# Shaping a minibinder against a cyanobacterial SprT-like protein

The target is an SprT-like domain-containing protein from Cyanophyceae, and the sequence used here may be just one domain of it. The site lies near its N-terminus, on helices and adjoining loops that mix hydrophobic and charged side chains.

Target sequence: MADPFVRGSDYLNRVRQLALDPSDIELPEDINDRIRICTWIGEHGDAVNAELQSCLDACHQCFGGDRRRPMRILAAPLAERLGVDALCNIHLDPVVIFVDVGRIDPADWLSVVVHEYAHAHLKSPGHGRSFLEVVTHLCLGLGLPPPTVEGTGDAPDDEKLLRHWPHCQSTRDPQRWWRGSP

Starting minibinder, 71 residues: MKKLTKEEIKKIEEMAKEFKEAVEEMGSSFTEEEYEKVAINMILDIAKSIVPSDFDVEQIIKIIKKVLKEN

This is the structural model for those sequences.
Amino acid sequence: MADPFVRGSDYLNRVRQLALDPSDIELPEDINDRIRICTWIGEHGDAVNAELQSCLDACHQCFGGDRRRPMRILAAPLAERLGVDALCNIHLDPVVIFVDVGRIDPADWLSVVVHEYAHAHLKSPGHGRSFLEVVTHLCLGLGLPPPTVEGTGDAPDDEKLLRHWPHCQSTRDPQRWWRGSP
Amino acid sequence: MKKLTKEEIKKIEEMAKEFKEAVEEMGSSFTEEEYEKVAINMILDIAKSIVPSDFDVEQIIKIIKKVLKEN
């Protein structure tokens, strides 16, 4: 079995190849920090991805088998400039969901996955009525609070419907988490 | 394919030396192949911020291998 450092390095290479833009997967320029991050991923990435897979499977179970789209889910450190905790590459087959687990308390992972699952299910980046309907369906099936509608006038109706869901704040410092200092 | 400048070569060499020192401090048991593969992948990734997008990848790989074999 390869050293955890080698496994983590190989994993990040694969994740960058699957991203919309390889630069969406960002690591520090410091060599020592990179080694720590790769080693952490090599040691813990399988367990983290198994937990994310459970979230994905739970979302799938809200739909009949003929309505399920093939999907992958992978933990990844996302570039800070993206301003998101997760994203979905809807241009791949199967569709790939990326979750920056270093930004999100594990208790919130399911809610984040529900959001990305809806994009993957619809193969759409939009937050319109169809997205709201899928998210609401998933929330009811999974026992999560459904999204609330709140608007202040300037946003399109579809954007107003989704302004407050998912309301996930970063509960972690991703710089520390990915280096093994959660 | 653009050749690296002297400054860029020096930066690549410095990164390879840092990698070598960091791996030695870890005490990890790598095969020579694993060691080179990981060094190349990591340093090429960082090099994207240092060198233009159509740089000579083979030149960078040669620099990394040279430094890793030094002692």

Nobody has measured binding here: every structure and outcome comes from a model that predicts structures.

The binder meets the site with helix 1, helix 2 and the loop between them. Each step makes one or more substitutions in the binder and is compared with the incumbent, the best design so far.

## Helix 2 and the hydrophobic patch

The opening step is N41D, at an asparagine that only grazes target S9 and N13. Predicted affinity is essentially unchanged, so the starting design stays. The aspartate still brushes N13, suggesting that this position contributes little.

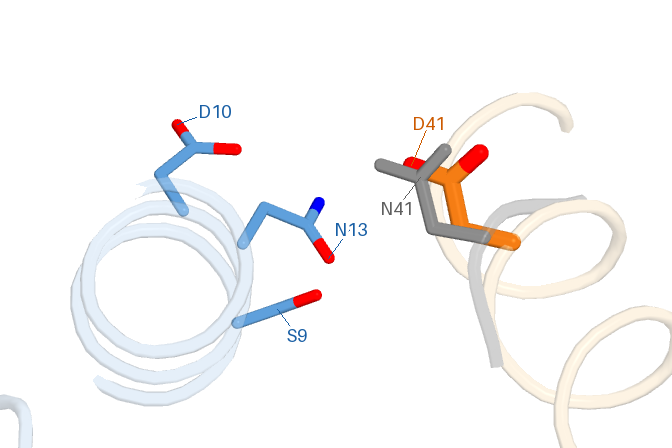
N41D beside target S9, D10 and N13, with the old side chain in gray, the new one in orange and target residues in blue. Each close-up shows one of several predicted models, with close polar atoms joined by dashes; the description keeps to bonds found in a majority of the models.

I46V shortens a side chain that rests against target E29, I31 and R34. It comes out behind in the prediction, and the model cannot place the binder reliably. Valine is just one carbon smaller, so isoleucine's extra reach probably matters.

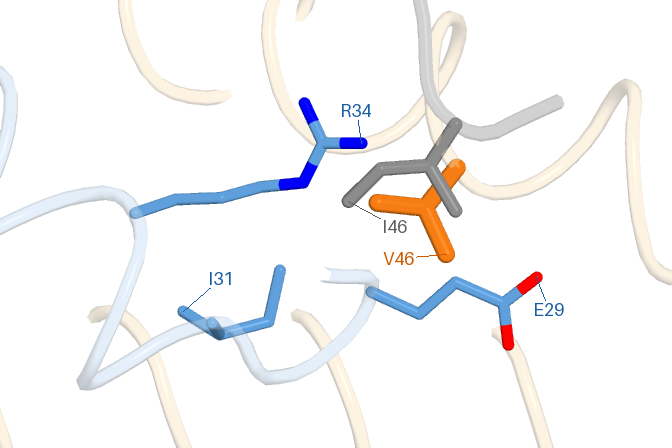
I46V with target E29, I31 and R34.

F19M+F30Y changes two phenylalanines: F19 lies against target F5 and I35, and F30 against target D3 and F5. Predicted affinity falls sharply, with no dependable bound structure. Losing a ring at 19 or adding a hydroxyl at 30 could disturb the packing, but this step cannot tell them apart.

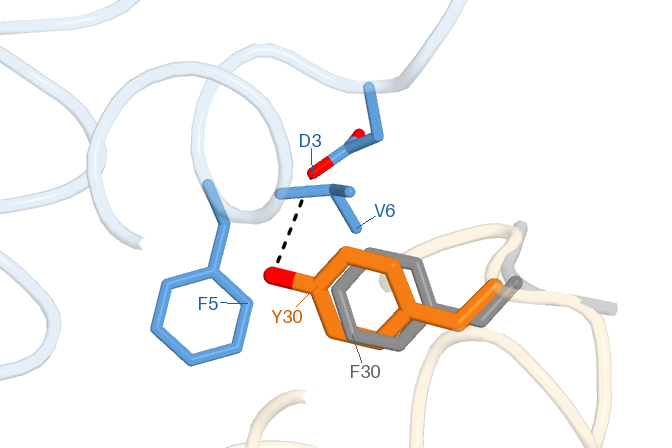
F30Y with target D3, F5 and V6.

Next is M26E, where the methionine leans on target I35. The variant comes out behind in the prediction, its docking uncertain. A carboxylate is likely a poor neighbor for isoleucine, which offers nothing to replace the water around the charge.

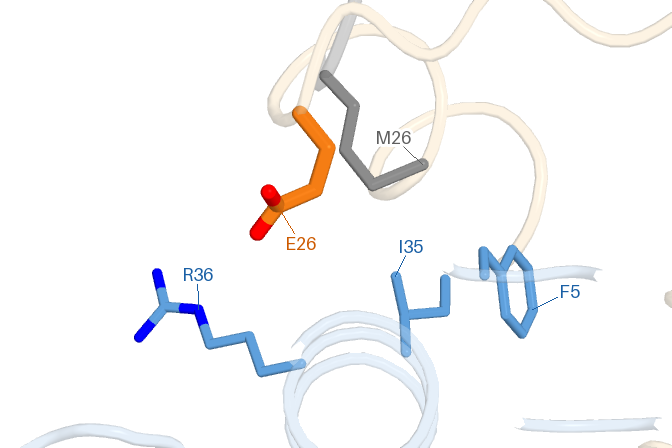
M26E with target F5, I35 and R36.

I46E returns to the isoleucine that sits against target E29, I31 and R34. Predicted affinity drops a long way, and no clear binding mode emerges. Although R34 might seem a partner for glutamate, lost hydrophobic packing and repulsion from E29 plausibly outweigh it.

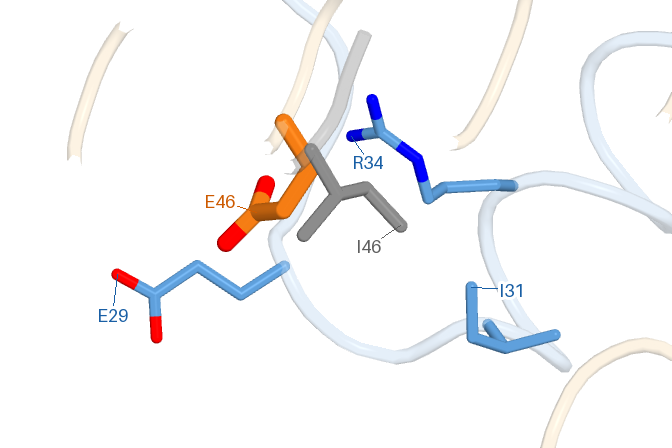
I46E with target E29, I31 and R34.

F19R replaces the ring that contacts target F5 and I35. This design lands far behind in the prediction and has no trustworthy placement. The likely cost is burying a positive charge in a hydrophobic patch.

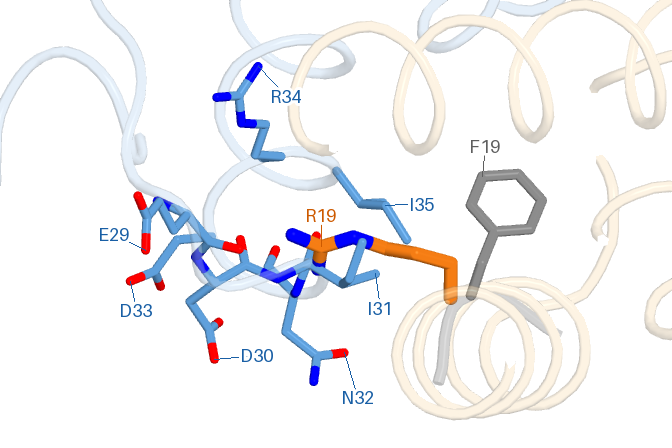
F19R laid onto the earlier design's pose, near target residues including I31, R34 and I35.

V38G removes a side chain nestled against target F5, V6 and S9. Predicted affinity falls, and the model is unsure where the binder sits. Glycine probably leaves a gap, and it may also loosen helix 2.

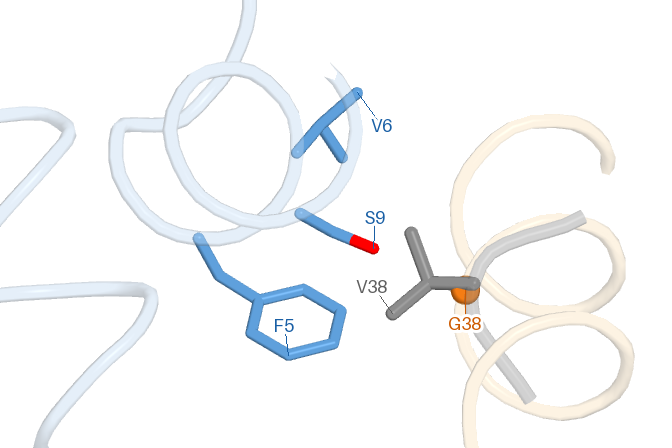
V38G with target F5, V6 and S9.

## Around the arginines and the rim

I43K+D45E alters an isoleucine that skims target I31 and an aspartate that forms salt bridges with target R16 and R34. The pair comes out far behind in the prediction, without a convincing complex. The longer acid may misalign with the arginines, or lysine may disrupt the binder's own packing; neither is tested alone.

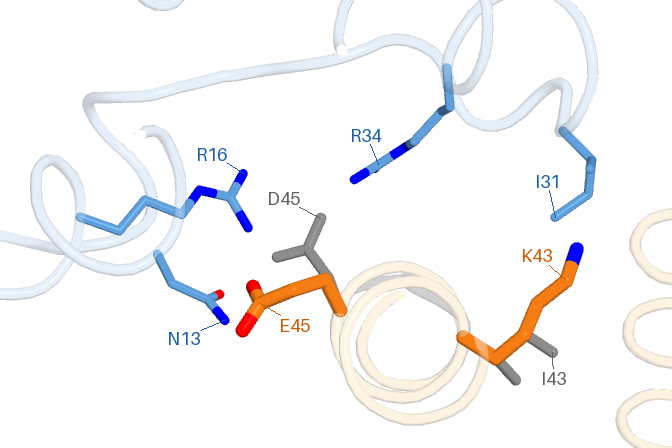
I43K+D45E laid onto the earlier design's pose, with target N13, R16, I31 and R34.

V38T revisits the valine touching target F5, V6 and S9. The prediction puts it about level, and the incumbent stays. Threonine retains contact with F5, though not V6 or S9. Given the glycine result, a compact, branched shape seems more important here than being entirely nonpolar.

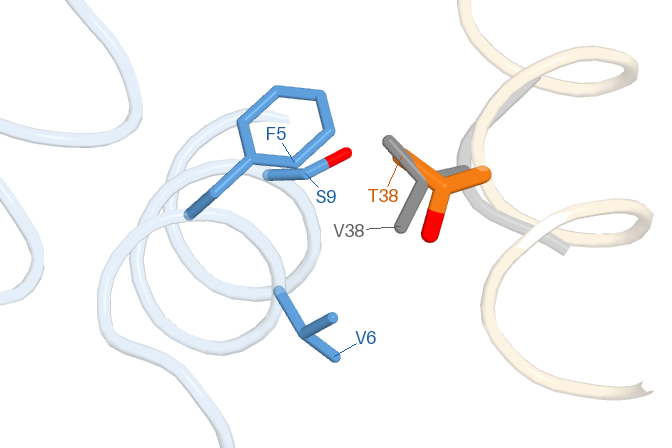
V38T with target F5, V6 and S9.

F19L+N41E combines substitutions at the ring against target F5 and I35 and the asparagine near target S9 and N13. Predicted affinity hardly moves, and neither is kept. Leucine contacts target I31 and I35, while binder M26 picks up target F5 and binder M42 loses target I35. The new glutamate hydrogen-bonds to target N13 but sits near the like charge of target D10. Gains and losses may cancel, and position 19 appears not to require a ring, at least in this pairing.

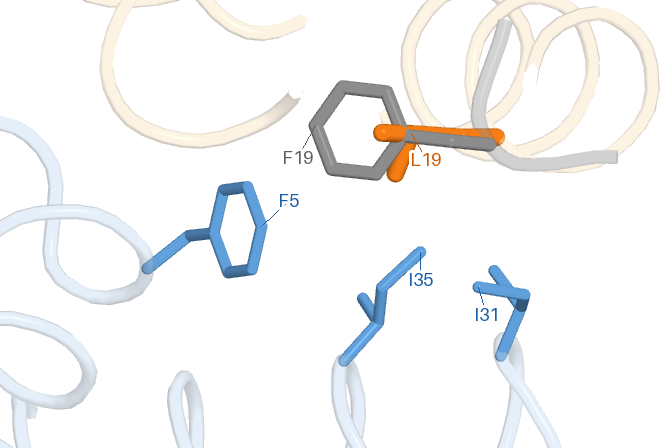
F19L with target F5, I31 and I35.

With D45Y, tyrosine replaces the aspartate paired with target R16 and R34. The fall in predicted affinity is steep, and the binder's position becomes uncertain. Tyrosine is bulky and neutral, so either crowding or the missing charge could be responsible.

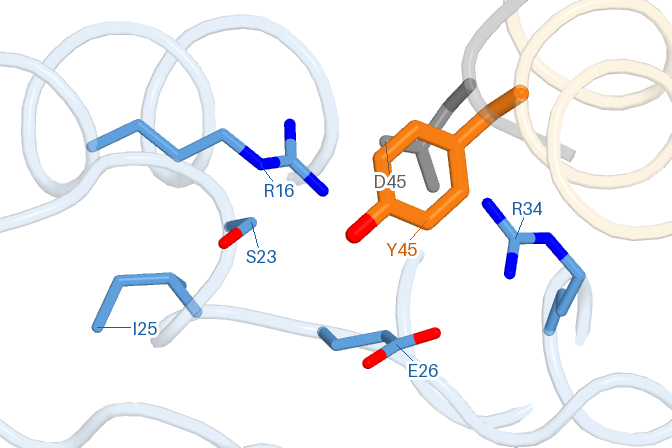
D45Y with target R16, S23, I25, E26 and R34.

V23T modifies a helix 1 valine that makes only glancing contact with target I35. It comes out ahead in the prediction and becomes the incumbent. Threonine lightly touches target F5 as well as I35, and binder M26 now settles against F5. A small repacking may be behind the gain, though these contacts do not explain why a hydroxyl helps.

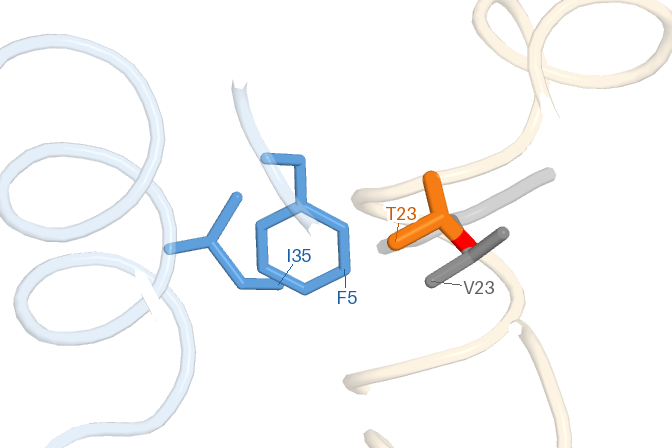
V23T with target F5 and I35.

On that background, D45N swaps the acid bridging target R16 and R34 for its amide. Predicted affinity falls heavily, and the model finds no reliable arrangement. Asparagine nearly matches aspartate in size, which points to the negative charge as what the arginines need.

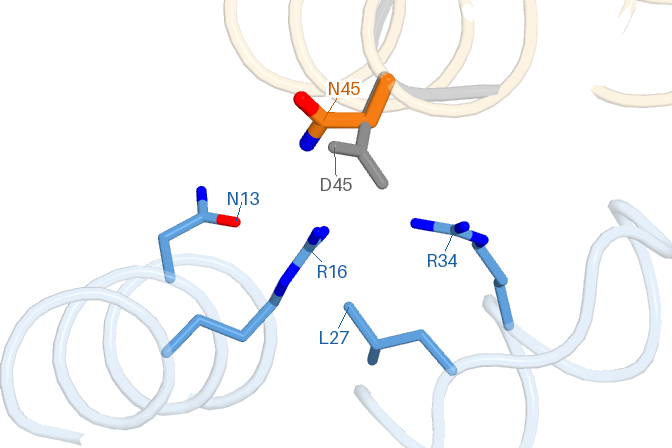
D45N laid onto the earlier design's pose, with target N13, R16, L27 and R34.

## The binder's loops

F30M replaces a loop phenylalanine that, in the incumbent, rests on target D3 and V6. Predicted affinity rises, and the substitution is carried forward. Methionine keeps those contacts and adds target F5, while binder E34 regains its contact with target V6. A flexible chain probably fits this corner better than a rigid ring.

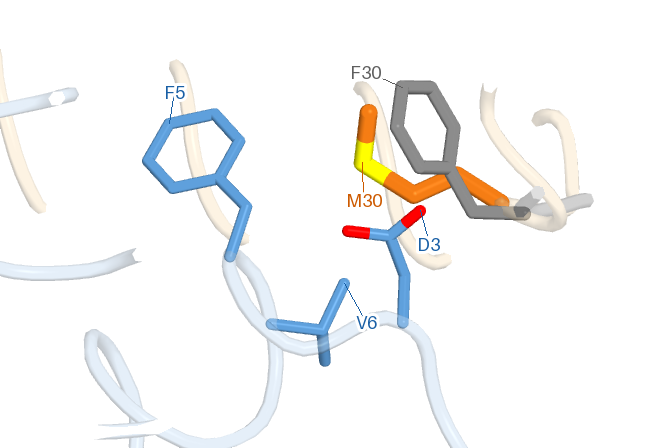
F30M with target D3, F5 and V6.

S28I+Y35Q changes a loop serine that hydrogen-bonds to target D3 and a helix 2 tyrosine with no consistent target contact. Together they come out ahead in the prediction, and both join the incumbent. Isoleucine lies against target D3 and F5, the glutamine stays clear of the target, and binder E18 gains a hydrogen bond to target N32. Meanwhile, binder F19 loses target I31, M30 loses target D3, and M42 loses target I35. Extra cover for F5 is a plausible benefit, but an indirect effect of Y35Q cannot be excluded.

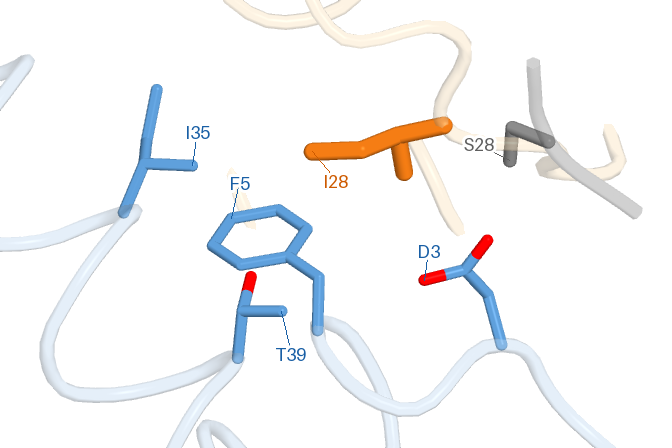
S28I with target D3, F5, I35 and T39.

V51F enlarges a loop residue beyond helix 2 that has no lasting contact with the target. The prediction is about even, so the incumbent stands. The ring also fails to engage the target, which probably explains the tie, although binder M26 gains a contact with target N32.

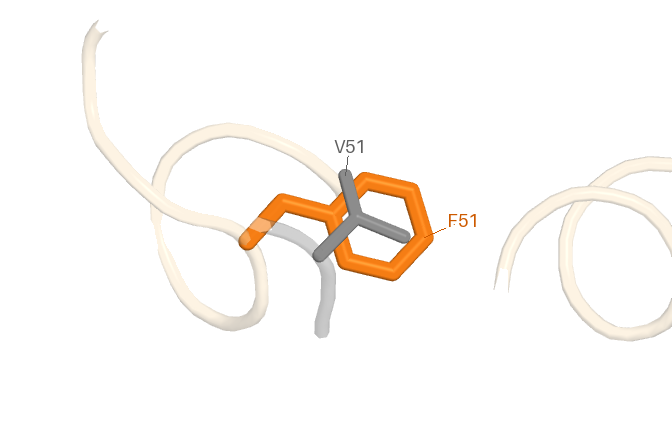
V51F, with no target residue close enough to be drawn.

## What this target wants

The best design overall carries V23T+S28I+F30M+Y35Q. It comes out far ahead of the start in the prediction, with a confidently modelled interface.

Final sequence: MKKLTKEEIKKIEEMAKEFKEATEEMGISMTEEEQEKVAINMILDIAKSIVPSDFDVEQIIKIIKKVLKEN

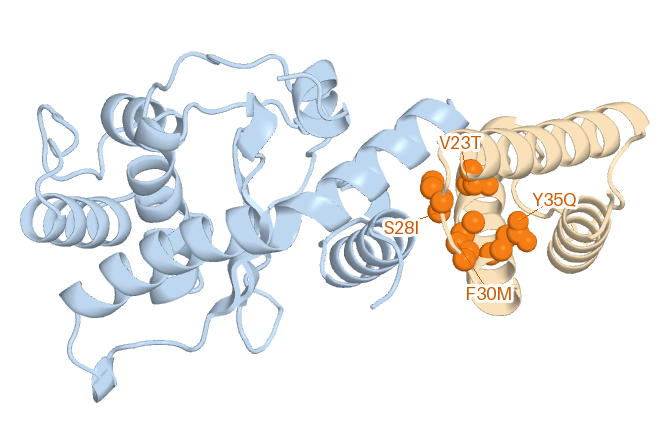
The final complex, with the target in pale blue, the binder in pale orange and side chains that differ from the start as orange spheres.

The predictions favor a hydrophobic cluster around target F5, built from binder F19, I28, M30, V38 and M42. Position 19 suits a large nonpolar residue, 30 prefers methionine to phenylalanine, and 38 needs a compact side chain such as valine or threonine. Binder M26 covers target I35, with threonine preferred to valine nearby at 23, and binder M15, E18 and M42 contact target I31.

Along helix 2, the predictions favor aspartate at 45, facing target R16 and R34, and full-length isoleucine at 46 against target E29 and R34. Binder K37 pairs with target D10 and binder S49 hydrogen-bonds to target E29, though neither position was varied. Positions 41 and 51 look tolerant, with no predicted gain from the substitutions tried.

The substitutions to avoid, by these predictions, are those that put charge at hydrophobic positions 19, 26 or 46, strip volume from 38 or 46, or remove the negative charge at 45.